This review concerns a binder for an SRPBCC family protein from a bacterium, possibly one domain of a longer chain.

Target sequence: MTDVLIVDEVGCAADRVPELLSAVLKAQPGGEASGYYRLEVPFEELGLPDVGEFSRRVDVRLGTPQSRPVFGSLNELRIPLSWEVPGHAAFPVFEGFLEVTPLAQQRSQLTVAGAYRPPGGPVGAAFDAAIGHRIAEATIRHFLSGLRHAIEARAVS

Starting design, a 63-residue minibinder: DEEEFQKKLYEYFKKKLPKLLKKLQKFEKRFDDDGDPSEDDYEELRRIKREIIKTLLLLRRFQ

Computed backbone of the complex, before any changes:
Amino acid sequence: MTDVLIVDEVGCAADRVPELLSAVLKAQPGGEASGYYRLEVPFEELGLPDVGEFSRRVDVRLGTPQSRPVFGSLNELRIPLSWEVPGHAAFPVFEGFLEVTPLAQQRSQLTVAGAYRPPGGPVGAAFDAAIGHRIAEATIRHFLSGLRHAIEARAVS
Amino acid sequence: DEEEFQKKLYEYFKKKLPKLLKKLQKFEKRFDDDGDPSEDDYEELRRIKREIIKTLLLLRRFQ
Repeated sequence: MTDVLIVDEVGCAADRVPELLSAVLKAQPGGEASGYYRLEVPFEELGLPDVGEFSRRVDVRLGTPQSRPVFGSLNELRIPLSWEVPGHAAFPVFEGFLEVTPLAQQRSQLTVAGAYRPPGGPVGAAFDAAIGHRIAEATIRHFLSGLRHAIEARAVS
Repeated sequence: DEEEFQKKLYEYFKKKLPKLLKKLQKFEKRFDDDGDPSEDDYEELRRIKREIIKTLLLLRRFQ
């Protein structure tokens, strides 16, 4: 198990994130009903050889948000986060959380923290831990960048 | 207004950090005491360390 912790920021008040996240998921095919956020991660971002314009589809599962009081009516959010890559046993599995922490009235910190697991069975025996770590970090960074842009686009209206 | 909001956030996390450090210290002592740590114990240690790192990054952001 290798720990991963990636931090980003979003130009949005923390108390608006639940509704905007819901809107982002609704805009995805099947997202609201399934709780998945669909990614397309270019192989280049995964640290793999640049062999053209291939990408990896990753379905990120978002669980039920939990809130924890900070002060007044202000909360932190903790959202279970995992991903699956259907039909690809070689892709590492991630389990962790997306956390939303207030930084300013219109800014929040986004944190993804957790651990990746190498694939099991014969594929796992050939799995390179350094490559798996790079894939996990790249996937998380791609997820956070996409989420930030989607939330911020909706926050300005 | 914004300065007061961020000052309250800073004070909140500044008070939280020593509590997290004390919790880490107690947990590390349990590992030093010839125990047989469970997988749940390792997971809790990882959670404490992650929260400390997150809190340090937040406090740095306000400096």

The site is a largely stranded surface with a greasy middle and charged edges. L5, V7, V70, F71, L74, F97, P102 and L103 supply most of the hydrophobic area, with A104, A113 and G114 as small, flat spots. Around them sit the acids D3, E9, E76 and E99 and the bases R68, R78 and R107. The binder lays two helices across this surface. On helix 1, E2 and F5 meet the target around A104 and Q105, L9 reaches F71, P102 and L103, and K16 pairs with E76. On helix 2, R50 pairs with D3, E51 with R68, K54 with E76 and E99, and R61 with E9, while L58 and F62 add hydrophobic contact.

Structures and outcomes alike are computed, from models and their interface scores; nothing here has been measured. Each step is compared with the reference, meaning the best design so far, and the starting design is the first reference.

Step 1 combines D1→N, in the loop before helix 1, with F5→T on helix 1, and the pair is predicted to bind worse. In the reference D1 has only a marginal contact with the target's Q105, whereas F5 lies against L74, A104 and Q105. The model no longer places the changed binder with confidence, so its new contacts cannot be read. Threonine's smaller side chain probably covers less of that patch, but the two substitutions are not separated. The reference stays.

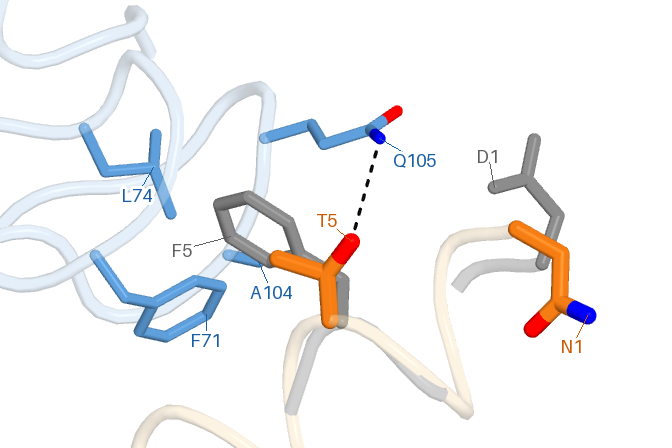
Close-up of F5→T and D1→N near target residues F71, L74, A104 and Q105, with the old side chain gray, the new one orange and the target blue. In every panel, a dashed line is a polar contact in that particular model; the text follows the consensus of the predictions, so the two can differ.

Step 2 pairs L9→V on helix 1 with L57→H on helix 2. This version is predicted to bind better and becomes the reference. V9 keeps its contact with F71 but gives up P102 and L103, while H57 settles against V7, which L57 only grazed. Nearby, Y12 gains F71, R61 gains contact with E9, and L58 trades Q109 for L103. Contacts are both won and lost, so they do not show which substitution matters more.

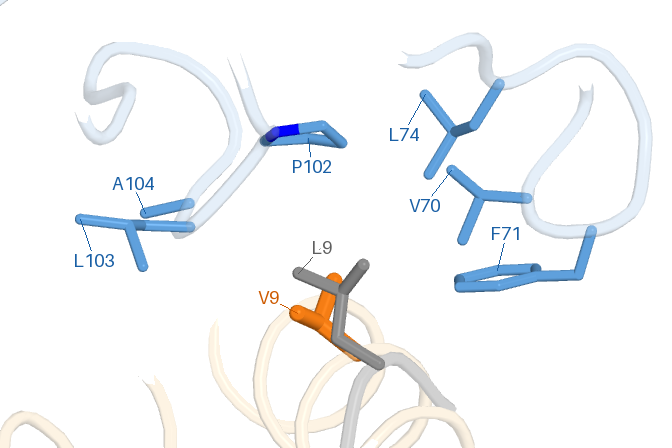
Close-up of L9→V near target residues V70, F71, L74, P102, L103 and A104.

Step 3 brings F5→N and F13→L on helix 1 together with L58→D on helix 2, and is predicted to bind much worse. F5 covers L74, A104 and Q105, F13 touches V70 and T101, and L58 rests on T101 and L103. With all three changed, the binder has no reliable modelled placement. A likely reason is that polar N5 and charged D58 suit these hydrophobic contacts poorly, though the shares cannot be divided. The reference is unchanged.

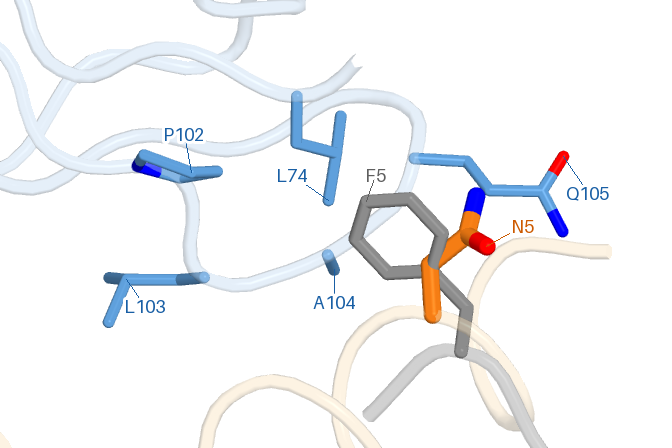
Close-up of F5→N, laid onto the earlier design's pose, near target residues L74, P102, L103, A104 and Q105.

Step 4 makes three substitutions: Y12→H on helix 1, and R47→Q and R50→F on helix 2. The combination is predicted to bind better, and it is carried forward. H12 keeps V70 and adds a side-chain hydrogen bond to that residue's backbone, but loses F71. Q47 hydrogen-bonds to R78, where R47 had no steady partner. F50 gives up the salt bridge R50 made with D3, yet now touches D3, L5, F97, A113 and G114, and the binder's R46 forms a salt bridge with D3 instead. The broad aromatic face probably suits this greasy pocket, although the gain belongs to the set.

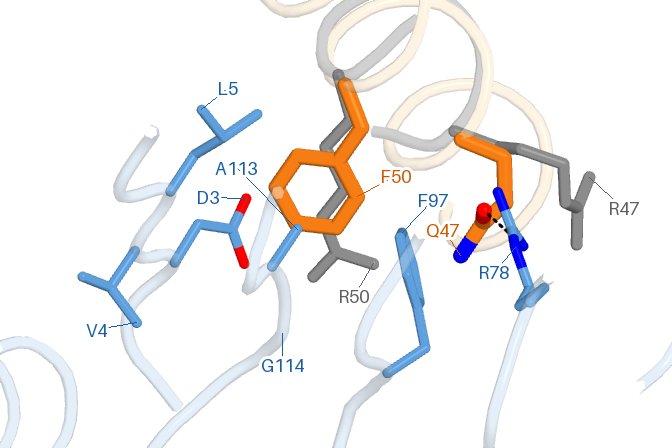
Close-up of R50→F and R47→Q near target residues D3, V4, L5, R78, F97, A113 and G114.

With E2→R on helix 1 and L58→K on helix 2, step 5 is predicted to bind much worse. E2 contacts A104 and Q105 and hydrogen-bonds to Q105, both side chain and backbone; L58 covers T101 and L103. Neither replacement can be assessed in place, because the modelled pose is not trustworthy. A charged K58 is probably a poor match for L103, but E2→R may contribute just as much. The reference holds.

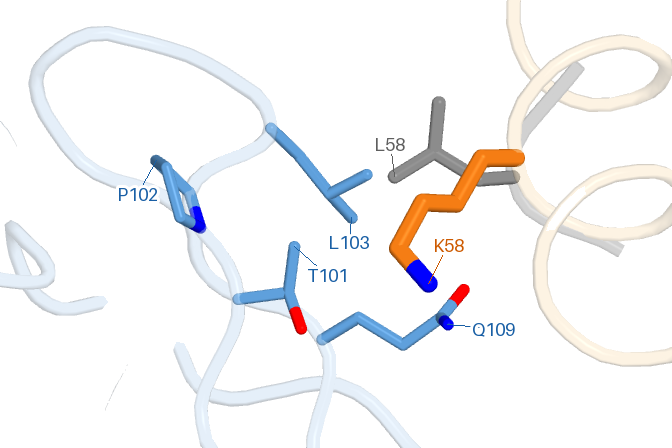
Close-up of L58→K near target residues T101, P102, L103 and Q109.

Step 6 tries Q6→L on helix 1 and L58→I on helix 2, and the result is predicted to bind worse. Both new side chains keep the old contacts, L6 with A104 and I58 with T101 and L103, and V9 even gains L103. The visible cost lies next door: E2 loses A104 and both hydrogen bonds to Q105. That loss may explain the drop, but nothing shows which substitution causes it. The reference remains.

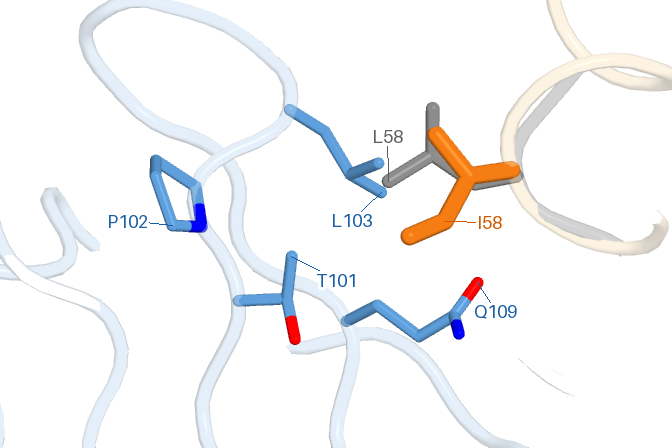
Close-up of L58→I near target residues T101, P102, L103 and Q109.

Step 7 joins E2→D on helix 1 with R46→K and L58→V on helix 2. It is predicted to bind much worse, so the reference stands. D2 keeps the hydrogen bond to the backbone of Q105 but loses A104 and the bond to the Q105 side chain, perhaps because aspartate is shorter than glutamate. K46 retains its salt bridge with D3 but not the wider contact, and V58 keeps L103 but not T101. F5 gains P102 and L103, D1 gains a backbone hydrogen bond to Q105, and F50 lets go of D3 and G114. The blame cannot be assigned to one position.

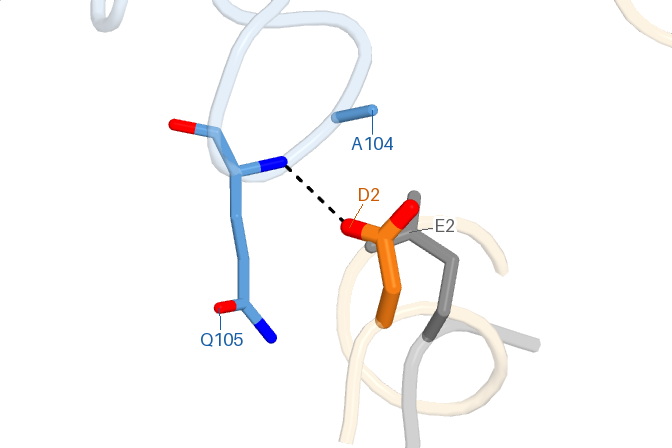
Close-up of E2→D near target residues A104 and Q105.

Step 8 places three substitutions on helix 2, F50→R, E51→N and H57→P, and is predicted to bind much worse. F50 fills the area between D3, L5, F97, A113 and G114; E51 forms a salt bridge with R68, though near the like-charged E76 and E99; H57 touches V7. None of these contacts can be confirmed in the new model, whose pose is uncertain. Proline is a well-known helix breaker, so P57 may disturb the whole helix, on top of whatever R50 and N51 cost. The reference is kept.

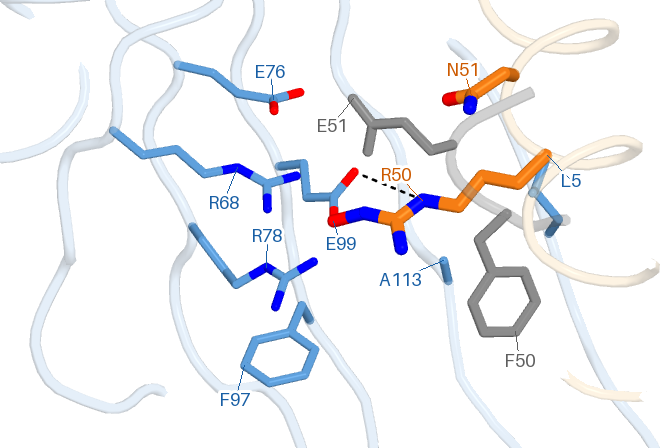
Close-up of F50→R and E51→N near target residues L5, R68, E76, R78, F97, E99 and A113.

Step 9 is F5→N alone, and it is predicted to bind much worse. This isolates a substitution that came with two others in step 3: on its own, it is enough for a large predicted loss. F5 covers L74, A104 and Q105, and with N5 the model finds no dependable placement. The likely reason is that a small polar amide cannot replace the hydrophobic surface of phenylalanine. The reference does not move.

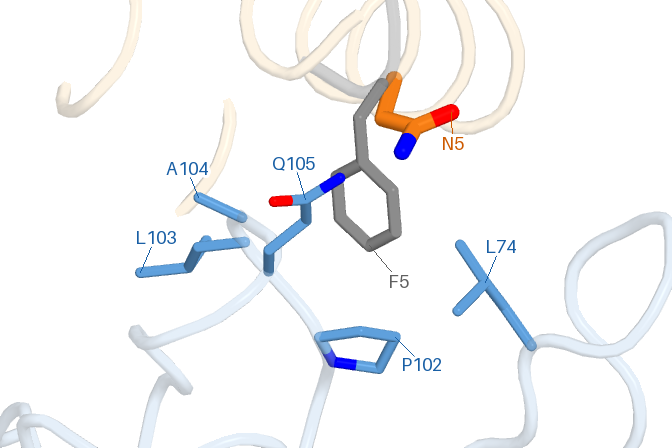
Close-up of F5→N near target residues L74, P102, L103, A104 and Q105.

Step 10 combines F5→L on helix 1 with Q47→M and L58→S on helix 2, and is predicted to bind much worse. L5 still meets A104 and Q105 but no longer L74. M47 exchanges the hydrogen bond to R78 for contact with F97, and S58 gives up T101 and L103 for a hydrogen bond to Q109. Elsewhere V9 gains L103 and H12 gains F71, while E2 loses its contact and hydrogen bond with the Q105 side chain, and H12 its bond to the V70 backbone. Reduced hydrophobic cover at 5 and 58 is a plausible cause, not an isolated one. The reference stays in place.

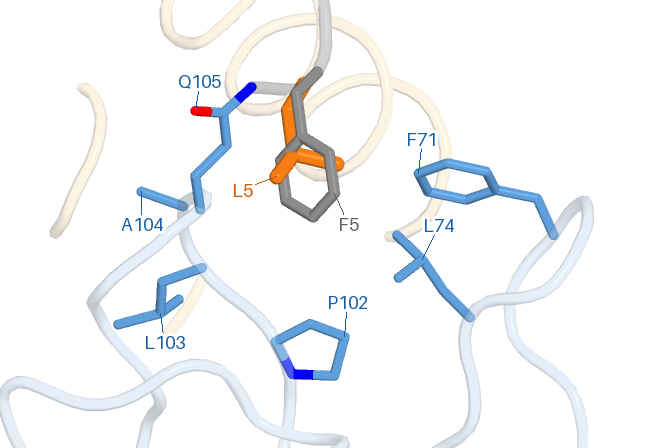
Close-up of F5→L near target residues F71, L74, P102, L103, A104 and Q105.

In step 11, F5→Y and F13→A on helix 1 join F50→L on helix 2, and the design is predicted to bind much worse. F5 and F50 hold the contacts already described, and F13 touches E76 and T101. All three lose their phenyl ring or gain a hydroxyl on it, and the pose is no longer modelled with confidence. Less aromatic cover at 13 and 50 probably hurts, but the part played by Y5 is unclear. The same reference goes forward.

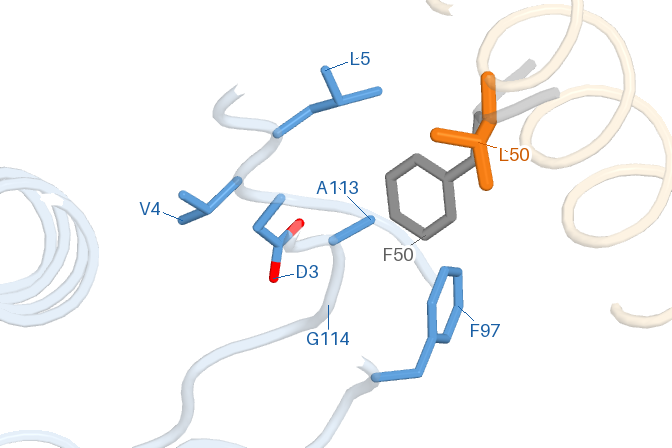
Close-up of F50→L near target residues D3, V4, L5, F97, A113 and G114.

Step 12 sets D1→K in the leading loop beside R61→K on helix 2, and is predicted to bind worse. K1 has the same marginal contact with Q105 as D1. K61 preserves the salt bridge with E9 and the contact with L103, and adds Q109. The contacts therefore do not explain the result. The reference is retained.

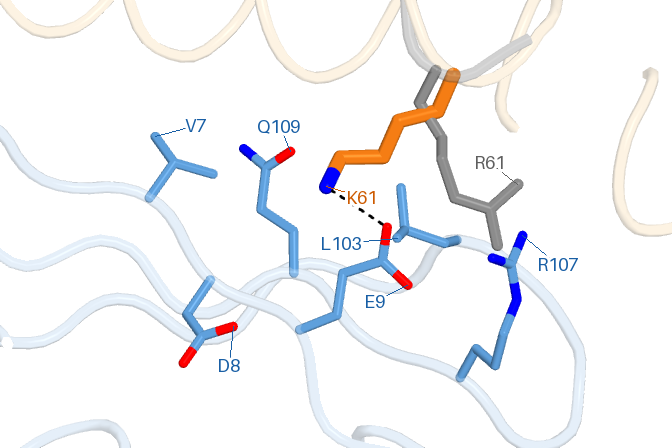
Close-up of R61→K near target residues V7, D8, E9, L103, R107 and Q109.

Step 13 uses Q6→E on helix 1 and L58→F on helix 2; the pair is predicted to bind much worse. E6 still touches A104, and F58 gathers more contact than L58, adding P102 and Q109 to T101 and L103. Meanwhile E2 loses A104 and its hydrogen bond to the Q105 side chain, and F62 loses L103. The bulkier ring may crowd its neighbors, though E6 could also be involved. The reference stays as it was.

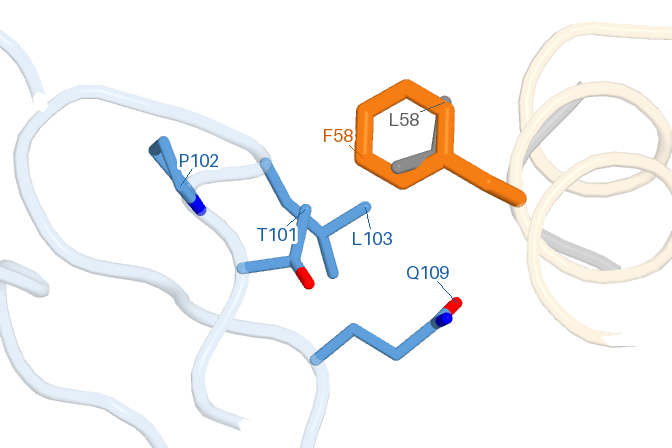
Close-up of L58→F near target residues T101, P102, L103 and Q109.

Step 14 makes R46→D and L58→I, both on helix 2, and is predicted to bind worse. R46 contacts D3 and forms a salt bridge with it; D46 instead touches M1 and hydrogen-bonds to its backbone. I58 keeps T101 and L103. V9 gains L103, H12 gains F71 and F50 gains E99, while E2 loses A104, F13 loses E76 and F50 loses D3. Placing an acid near the acidic D3 is probably unfavorable, but I58 is present too. The reference carries on.

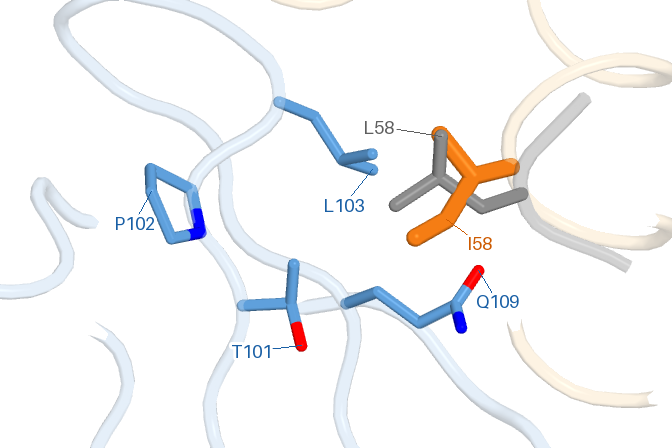
Close-up of L58→I near target residues T101, P102, L103 and Q109.

Step 15 changes one residue on helix 2, R61→F, and is predicted to bind better, making it the new reference. R61 pairs with E9 and touches L103, but sits close to the like-charged R107. F61 drops the salt bridge, keeps L103 and rests against R107, and the backbone of L58 gains a hydrogen bond to Q109. Removing a positive charge from beside R107 while adding an aromatic surface is the likely benefit.

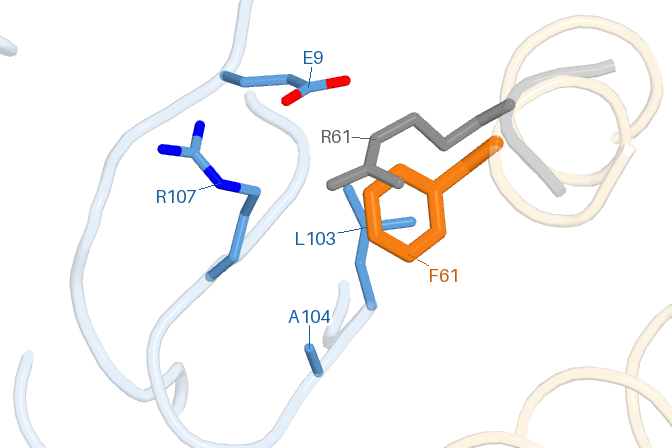
Close-up of R61→F near target residues E9, L103, A104 and R107.

Step 16 is another single substitution on helix 2, R46→Q, and it is predicted to bind much worse. R46 holds a salt bridge with D3; Q46 has no steady contact with the target, and F62 also loses L103. The simplest inference is that neutral glutamine cannot replace the charge pairing with D3. The reference remains in force.

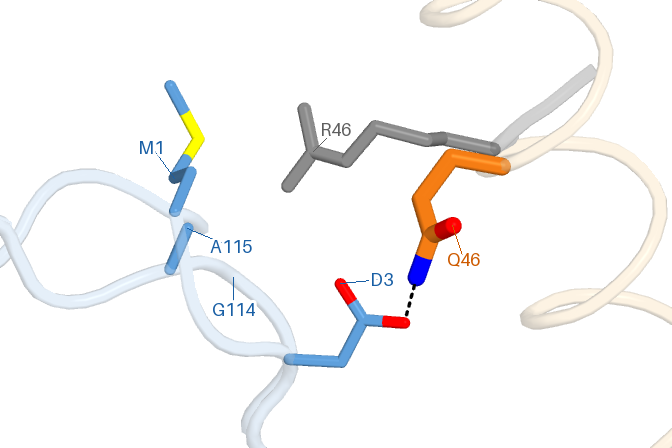
Close-up of R46→Q near target residues M1, D3, G114 and A115.

Step 17 groups I53→E, L58→V and F62→Y, all on helix 2. The trio is predicted to bind better and replaces the reference. E53 keeps the contact with L5 that I53 had. V58 keeps T101, L103 and the backbone hydrogen bond to Q109. Y62 exchanges its contact with L103 for a side-chain hydrogen bond to that residue's backbone. This added polar contact, available to tyrosine but not phenylalanine, may help, but no substitution is tested alone.

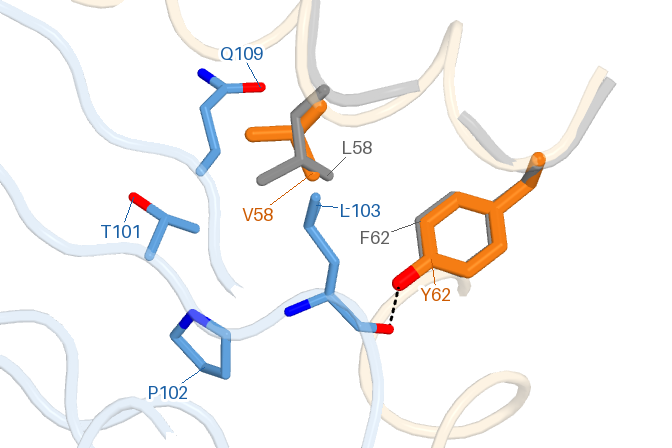
Close-up of L58→V and F62→Y near target residues T101, P102, L103 and Q109.

The design from step 17 is the best of the series. It is predicted to bind much better than the starting design, with a confidently modelled interface.

Final design: DEEEFQKKVYEHFKKKLPKLLKKLQKFEKRFDDDGDPSEDDYEELRQIKFEIEKTLHVLRFYQ

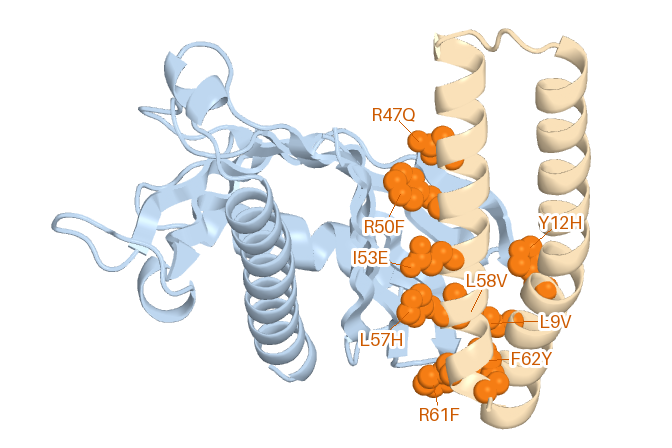
The whole final complex, with the target pale blue, the binder pale orange and the side chains that differ from the start shown as orange spheres.

For this target, the predictions favor a binder with aromatic side chains at a few hydrophobic spots and well-matched charges around them. The clearest evidence comes from substitutions made alone. At position 5 they favor phenylalanine against L74, A104 and Q105: asparagine is much worse by itself, and threonine, leucine and tyrosine all appear in weaker combinations. At 46 they favor arginine facing D3, since glutamine alone is much worse; lysine and aspartate also fall short, but in company. At 61 they favor phenylalanine over arginine, beside L103 and R107.

Other preferences are less certain. Phenylalanine at 50, over L5, F97, A113 and G114, arrives in a better set, and sets replacing it with arginine or leucine are much worse. Glutamate at 2, near Q105, and phenylalanine at 13 also look worth keeping, on combined evidence only. Position 58, against T101 and L103, seems to want a modest hydrophobic residue: valine is in the best design, yet also in a much worse set, while sets with aspartate, lysine, serine or the larger phenylalanine all do much worse. Histidine at 12 and 57, glutamine at 47 and tyrosine at 62 come with gains and make plausible contacts, but none is proven alone. K16 and K54, which pair with target acids, are never varied.

What the predictions advise against is polar replacement of F5 and loss of the positive charge facing D3. More tentatively, they also disfavor charge at 58 and proline within helix 2. Extra contacts at one residue are no guarantee of a better design, as phenylalanine at 58 shows, so it pays to check what the neighbors lose.